A phenylalanine on a helix near the target's C-terminus offers its ring to both a helix and the tail of a 63-residue minibinder. The target is a CENP-V/GFA domain-containing protein from Pleosporales.

Target sequence: MSVSSDKARTGSCLSKKVTFKTTGPDINCAVCHCTNCRRNNGSTYTVKAWFPDKRFKFTSGEDLLKQHDDSDTNTGGIVNRWFCSHCGSPILTRSFRVPGISIVHVGLFDEAWDWRIDFEQWRKSRMSFVEDIPGVSDDCRYYDFPDKREFERVMAKL

Starting binder: QKLSPEFMEDLEDVFEKFFKANGLDYEKFYKKHSKSSKKFIDGFKKTVLKLYDKPNFIIFDES

Structure prediction before any mutation:
């Protein structure tokens, strides 16, 4: 199911004190198996969707957010990981590599939207009991991260 | 899937920030590609592909 440019989707942290809204389609939605993403979630992988910053807004509880600046990445880039200080839920990430983008944890949305997964990355760290994500083409399953030849696929929704 | 004019404006903001962060001339890009939403987005994708020619340019790394 495609999302229209004006379609609103809402979500919240575990305590429901931080709430947010997106409008319009995600730019992409992806799975990451890397160790940093697994630790950030406390889970086997993360699923995140990209939105222009102006298409994401907090609707309550923004004063509860805290930011962890994760500088221990393989490429040395800084990832800003935002979470609810009341309940601990990770909410979104931002990065200097993708300025103007909010990268939102899709599990926080109120409804089980039919998210189309465009690619999965860092398969070298995939846990052995986790299968490859169904519906993702084999050439969109990356050992580490997408390269130049696959860039247009990772911008699939544009 | 057609993007609304409002969504396109918000996407233009993202592209402008990306150009600035990479030392690229956004005003020149905009003048060349602003004719249609498709041309604008395709031009942005081509610009990013040229940046992948630089050593260690990686856009999707949270690891």
């Amino acid at each position: 199911m495609s999302v229209s440019s004006d379609k609103a989707r809402t979500g919240s942290c575990l305590s429901k004190k931080v709430t947010f809204k997106t409008t319009g389609p995600d730019i992409n939605c992806a799975v990451c198996h890397c160790t940093n993403c697994r630790r950030n979630n406390g889970s086997t992988y993360t699923v995140k969707a990209w939105f222009p910053d102006k298409r994401f807004k907090f609707t309550s509880g923004e004063d509860l957010l805290k930011q962890h600046d994760d500088s221990d990445t393989n490429t040395g880039g800084i990832v800003n990981r935002w979470f609810c200080s009341h309940c601990g839920s990770p909410i979104l990430t931002r990065s200097f590599r993708v300025p103007g983008i909010s990268i939102v944890h899709v599990g926080l949305f109120d409804e089980a939207w039919d998210w189309r997964i465009d690619f999965e990355q860092w398969r070298k760290s995939r846990m052995s009991f986790v299968e490859d994500i169904p519906g993702v083409s084999d050439d969109c399953r990356y050992y580490d991260f997408p390269d130049k030849r696959e860039f247009e696929r990772v911008m699939a929704k544009l | 899937q057609k993007l609304s004019p409002e969504f396109m404006e918000d996407l233009e903001d993202v592209f402008e920030k990306f150009f600035k962060a990479n030392g690229l001339d956004y005003e020149k890009f905009y003048k060349k590609h602003s004719k249609s939403s498709k041309k604008f987005i395709d031009g942005f994708k081509k610009t990013v592909l040229k940046l992948y020619d630089k050593p260690n340019f990686i856009i999707f790394d949270e690891s």

Every structure and effect on binding here comes from computation, not experiment. Each mutant is made from the best design so far; mutated residues are the binder's, and the partners they touch are the target's.

Suppose we introduce K17→W and V48→F: what happens to binding? Predicted binding decreases sharply. K17, in helix 1, rests on target P99, and V48, in helix 3, on that phenylalanine, F151. The mutant cannot be placed reliably, perhaps because one or both rings are too bulky.

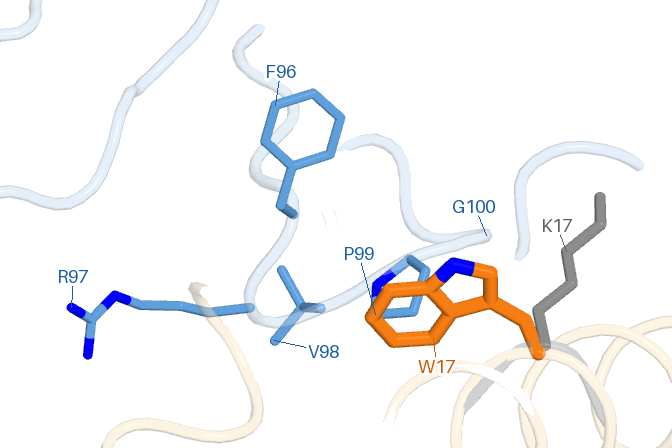
K17→W overlaid on the earlier pose near P99, with the old side chain gray, the new one orange and target residues blue. Each close-up shows one of several predicted models, with close polar atoms joined by dashes; a bond that most other predictions lack is treated as absent in the text.

Does the L11→I, V48→M mutant bind more or less avidly? Less avidly, by prediction. L11 touches target L158 and V48 touches F151, but their replacements have no dependable pose. Staying hydrophobic is apparently not enough.

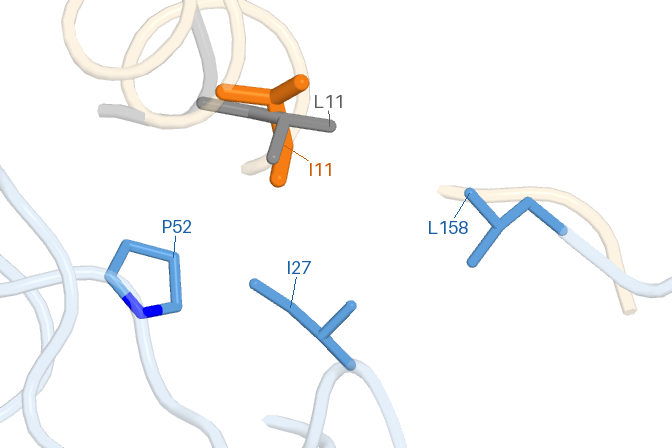
L11→I beside target I27, P52 and L158.

After L3→F and S63→L, does binding go down? No, it is predicted to go up, and both mutations carry forward. F3 packs against target P25 and L158, which leucine only grazed. At the tail's tip, L63 leaves serine's partners, C34, N36 and W122, for D72, T73 and N74. Either end could supply the gain.

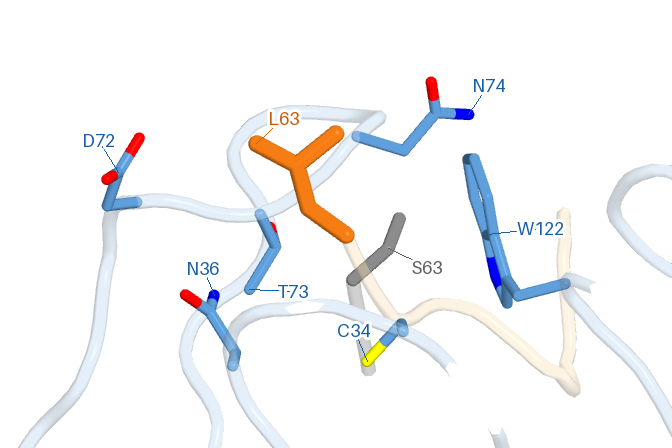
S63→L among target C34, N36, D72, T73, N74 and W122.

What comes of D10→N, L11→A and F57→A? A large predicted reduction, with no trustworthy pose. Asparagine lacks the charge that paired D10 with target R55, and alanine lacks L11's reach toward L158. F57 had no lasting target contact, though it might support the binder's own shape.

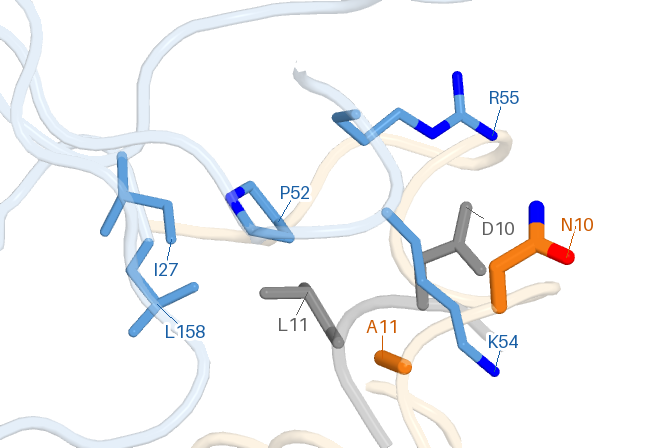
D10→N and L11→A overlaid on the earlier pose, near target K54, R55 and L158.

If we make I59→L, what happens? Computed binding increases, and the leucine stays. This tail residue keeps target F151 and also reaches V98, suggesting that moving the branch farther from the backbone fits these hydrophobic neighbors better.

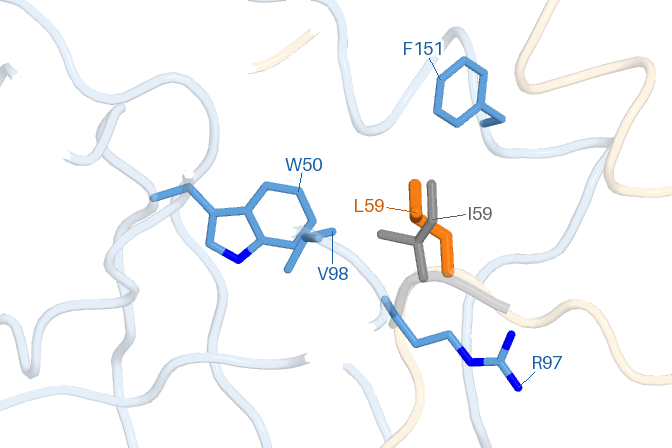
I59→L with target V98 and F151.

Is binding tighter or looser with L49→I and N56→Y? Far looser, as modelled. In helix 3, L49 lay against target K148 and F151, while loop residue N56 just brushed R97. Branching near the backbone may suit the helix poorly, but without a reliable pose the cause stays open.

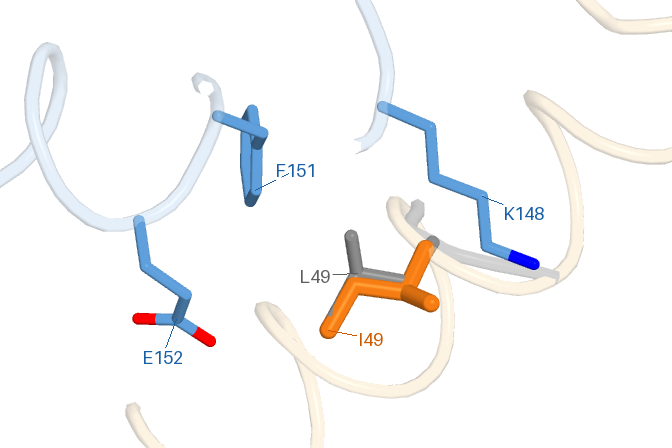
L49→I overlaid on the earlier pose, by target K148, F151 and E152.

Does binding fall after F7→Q and I41→W? Yes, steeply in the prediction, and no convincing complex forms. Glutamine removes the helix 1 ring that covered target G24, P25, P52 and R55, while tryptophan may crowd L158, which I41 touched from helix 3.

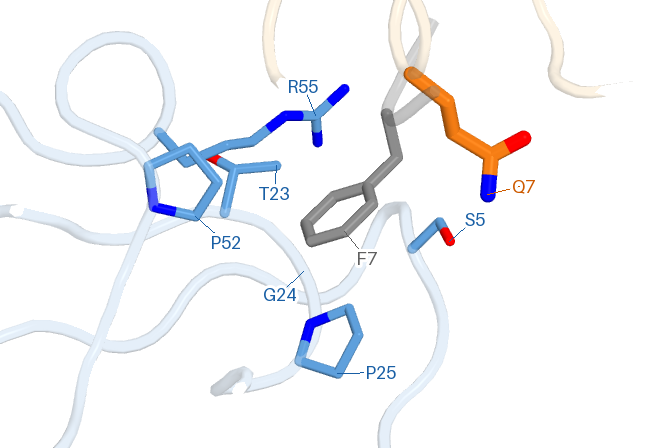
F7→Q overlaid on the earlier pose, near target G24, P25, P52 and R55.

What is the outcome of F3→L, K45→T and F60→W? A predicted improvement, and all three are kept. In the tail, W60 retains the pocket lined by target W50, F119, P146, F151 and V154 and adds a hydrogen bond to N28, which phenylalanine's ring cannot donate. T45 gives up a salt bridge to target E152 but touches M155, and L3 loosens its contacts. Tryptophan is a plausible cause, though it is not isolated.

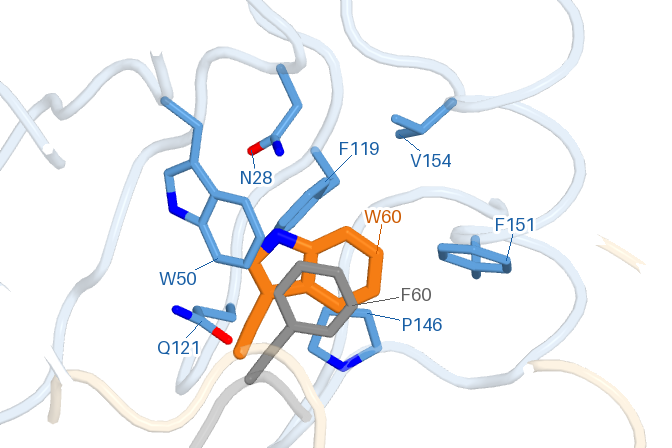
F60→W among target N28, W50, F119, P146 and F151.

Now we introduce F40→L and L63→K: how does binding respond? It increases in the model, making this the best design so far. Position 40, in helix 3, has no persistent target contact either way. K63 forms a salt bridge with target D72 and backbone hydrogen bonds with N36, so a positive charge probably suits this spot.

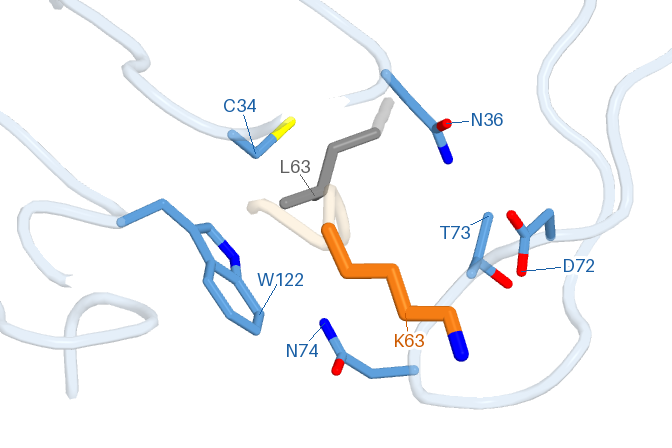
L63→K near target N36, D72 and W122, with the old binder overlaid on the new pose.

Would V14→I, T45→K and W60→F bind more or less avidly? Much less avidly, by computation. I14 adds target G100 to its neighbors and position 45 keeps the same partners, but F60 loses the hydrogen bonds to N28 and Q121. That hints at tryptophan's value without clearing the other mutations.

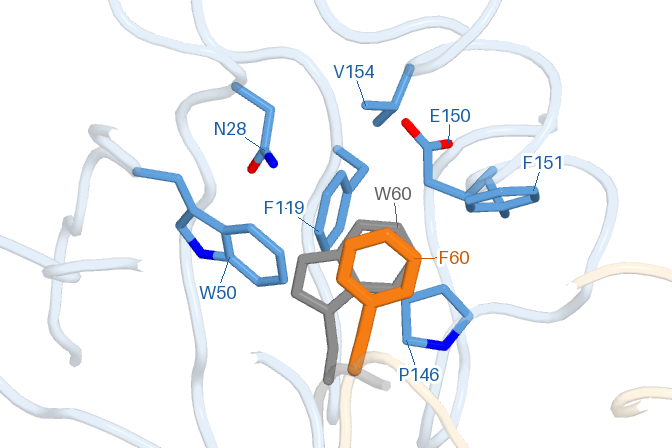
W60→F with target N28, W50, F119 and F151.

Do L3→A, N56→E and I58→S lower binding? Yes, the predicted drop is large. A3 lets go of target L158, and S58 gives up isoleucine's packing against N74, T75 and F145. A new backbone hydrogen bond from E56 to target R97 seemingly cannot repay the lost hydrophobic surface.

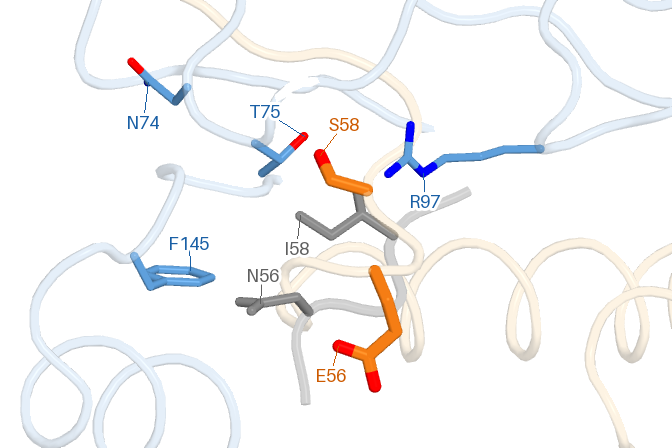
I58→S and N56→E near target N74, T75, R97 and F145.

What does Y52→Q do? It greatly reduces expected binding. From helix 3, tyrosine lay across target D147, K148 and F151; glutamine instead meets Q121 and F145 as the whole binder shifts. The ring may help hold the helix in register.

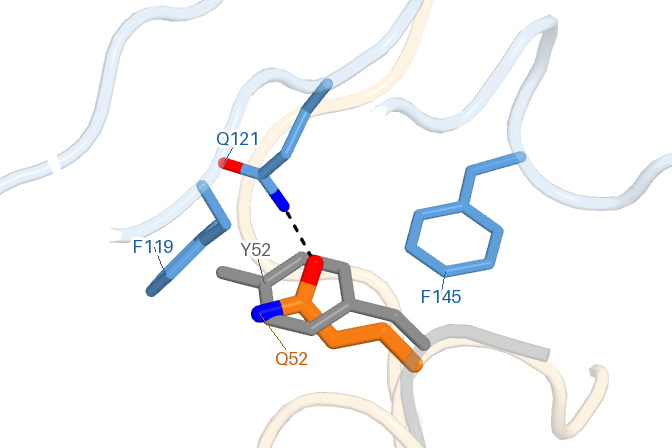
Y52→Q near target F119, Q121 and F145, with the old binder overlaid on the new pose.

Say we make L49→F and F57→W: what follows? Modelled binding decreases greatly, and the pose becomes uncertain. L49 sat against target K148 and E152, while F57 had no regular partner. Extra bulk at either position could be responsible.

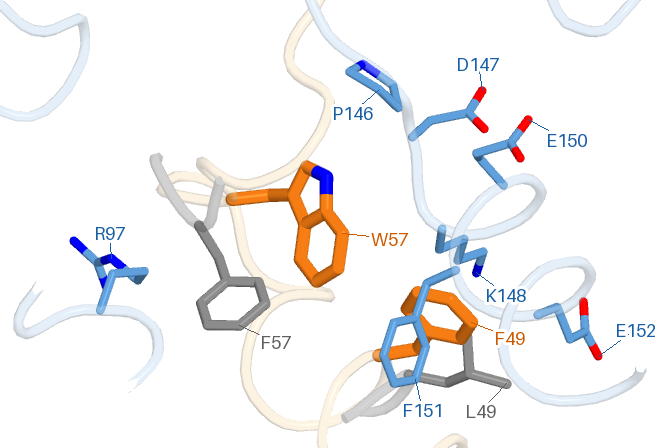
L49→F and F57→W overlaid on the earlier pose, near target R97, K148, F151 and E152.

Is the Y52→V, K63→L mutant a stronger or weaker binder? Weaker, by prediction. V52 hardly reaches target K148 and loses D147 and F151. L63 moves to target W50, V79 and I103, forfeiting the D72 salt bridge. Both losses may contribute.

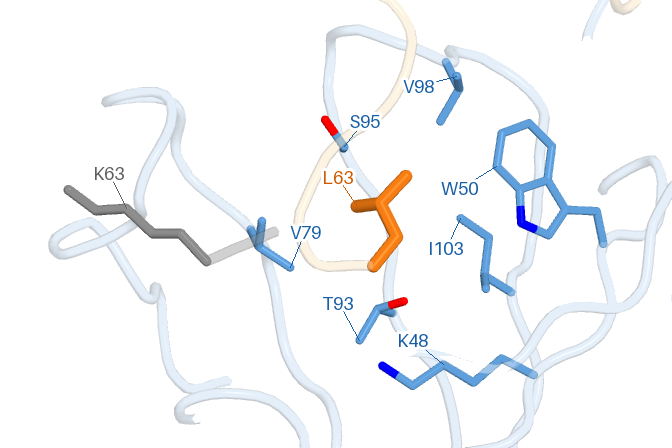
K63→L near target W50, V79 and I103, with the old binder overlaid on the new pose.

Does binding go down with L11→F? Yes, computed binding falls a long way. F11 keeps target I27 and adds M155 and L158, yet binder W60 loses its hold on target N28. A larger residue in helix 1 may therefore disturb the fit elsewhere, even while making more contacts itself.

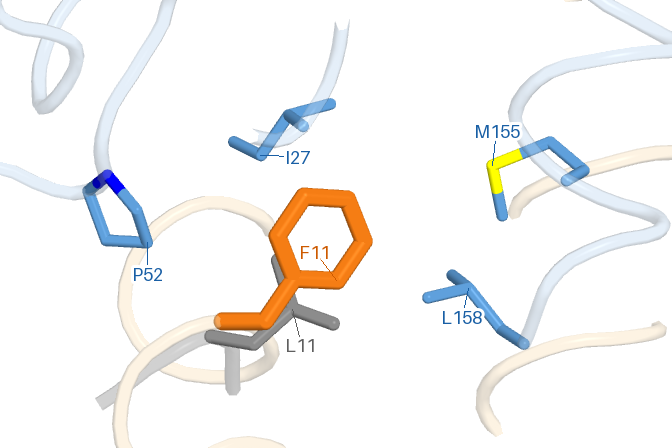
L11→F beside target I27, M155 and L158.

What results from E62→V? A reduction in predicted binding. Valine nestles against target C32, C34, W122 and F145 but cannot replace glutamate's salt bridges to K48 and R81. Charge appears to be worth more than packing at this tail position.

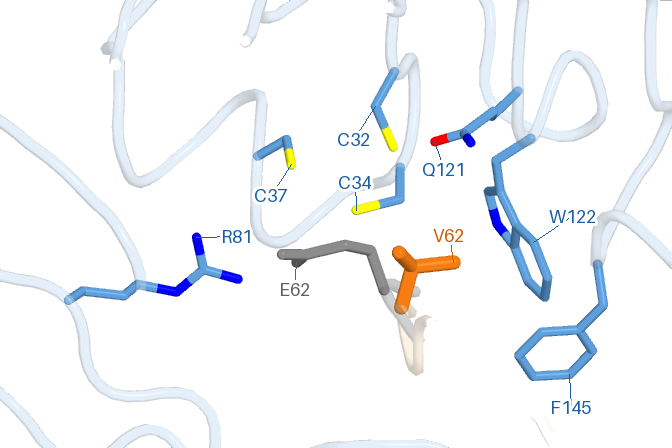
E62→V among target C32, C34, R81, W122 and F145.

If we introduce L3→K and L59→V, where does binding go? Far down, in the model. K3 still touches target L158, whereas the shorter V59 loses F151. Binder S4 and E6 also lose hydrogen bonds to target D6 and R55, so the damage could come from either end.

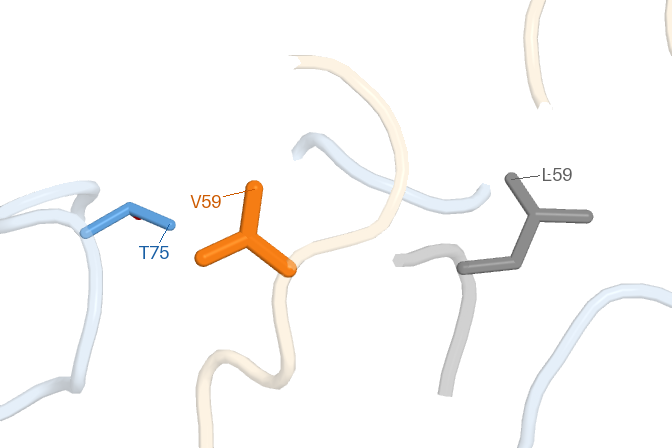
L59→V near target T75, with the old binder overlaid on the new pose.

Do F7→E, I58→V and W60→F make binding more or less avid? Much less avid, as computed. E7 leaves the patch around target P25 and P52 for S5, V58 keeps F145 but loses N74 and T75, and F60 lacks the bond to N28. We cannot apportion the blame.

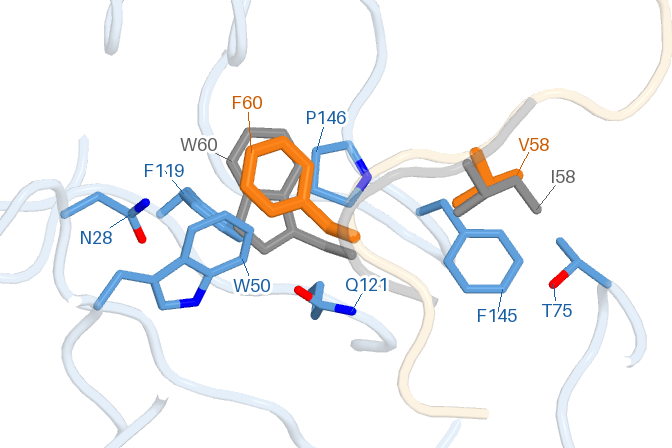
W60→F and I58→V with target N28, W50, T75, F119 and F145.

After Y52→W and E62→D, does binding decline? Yes, it is predicted to. W52 keeps tyrosine's partners. The shorter D62 holds target R81 and bonds to N36 but loses K48, and binder W60 loses its bond to target N28. The acid's length may matter, though the larger ring could share responsibility.

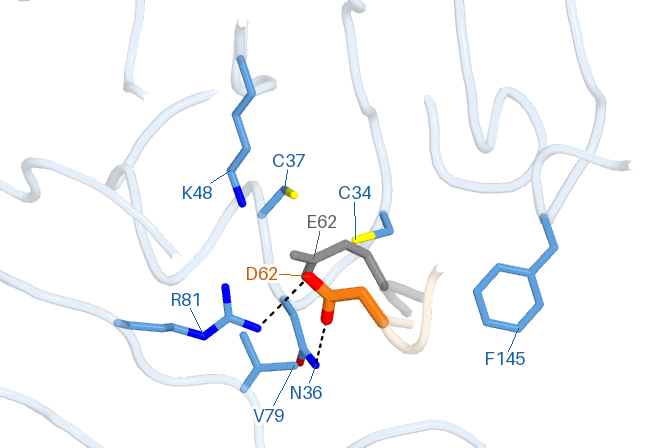
E62→D near target N36, K48 and R81.

The best design overall carries F40→L, K45→T, I59→L, F60→W and S63→K. It is predicted to bind far better than the start, with a confidently modelled interface.

Its sequence: QKLSPEFMEDLEDVFEKFFKANGLDYEKFYKKHSKSSKKLIDGFTKTVLKLYDKPNFILWDEK

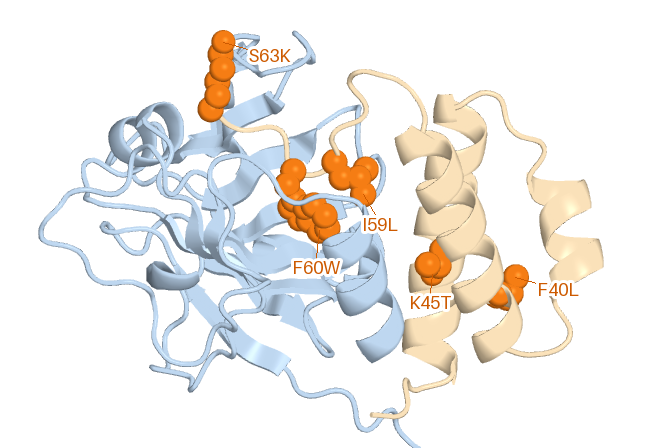
The final complex, with the target pale blue, the binder pale orange and side chains that differ from the start as orange spheres.

So what does this target want? In the binder's tail, the predictions favor isoleucine at 58 against target F145, leucine at 59 against F151, and tryptophan at 60, filling the aromatic pocket while bonding to N28. Complementary charges follow: glutamate at 62 for target K48 and R81, and probably lysine at 63 for D72.

In helix 3, they favor F44, T45, V48 and Y52 around target F151, with L49 alongside. In helix 1, they favor F7 on target P25 and P52, leucine at 11, and acids facing K54 and R55.

Single mutations give the firmest evidence: prefer leucine to isoleucine at 59, and avoid phenylalanine at 11, glutamine at 52 and valine at 62. The combined mutants add a more tentative warning against enlarging positions 48 and 49 or trimming the hydrophobic side chains at 58 to 60.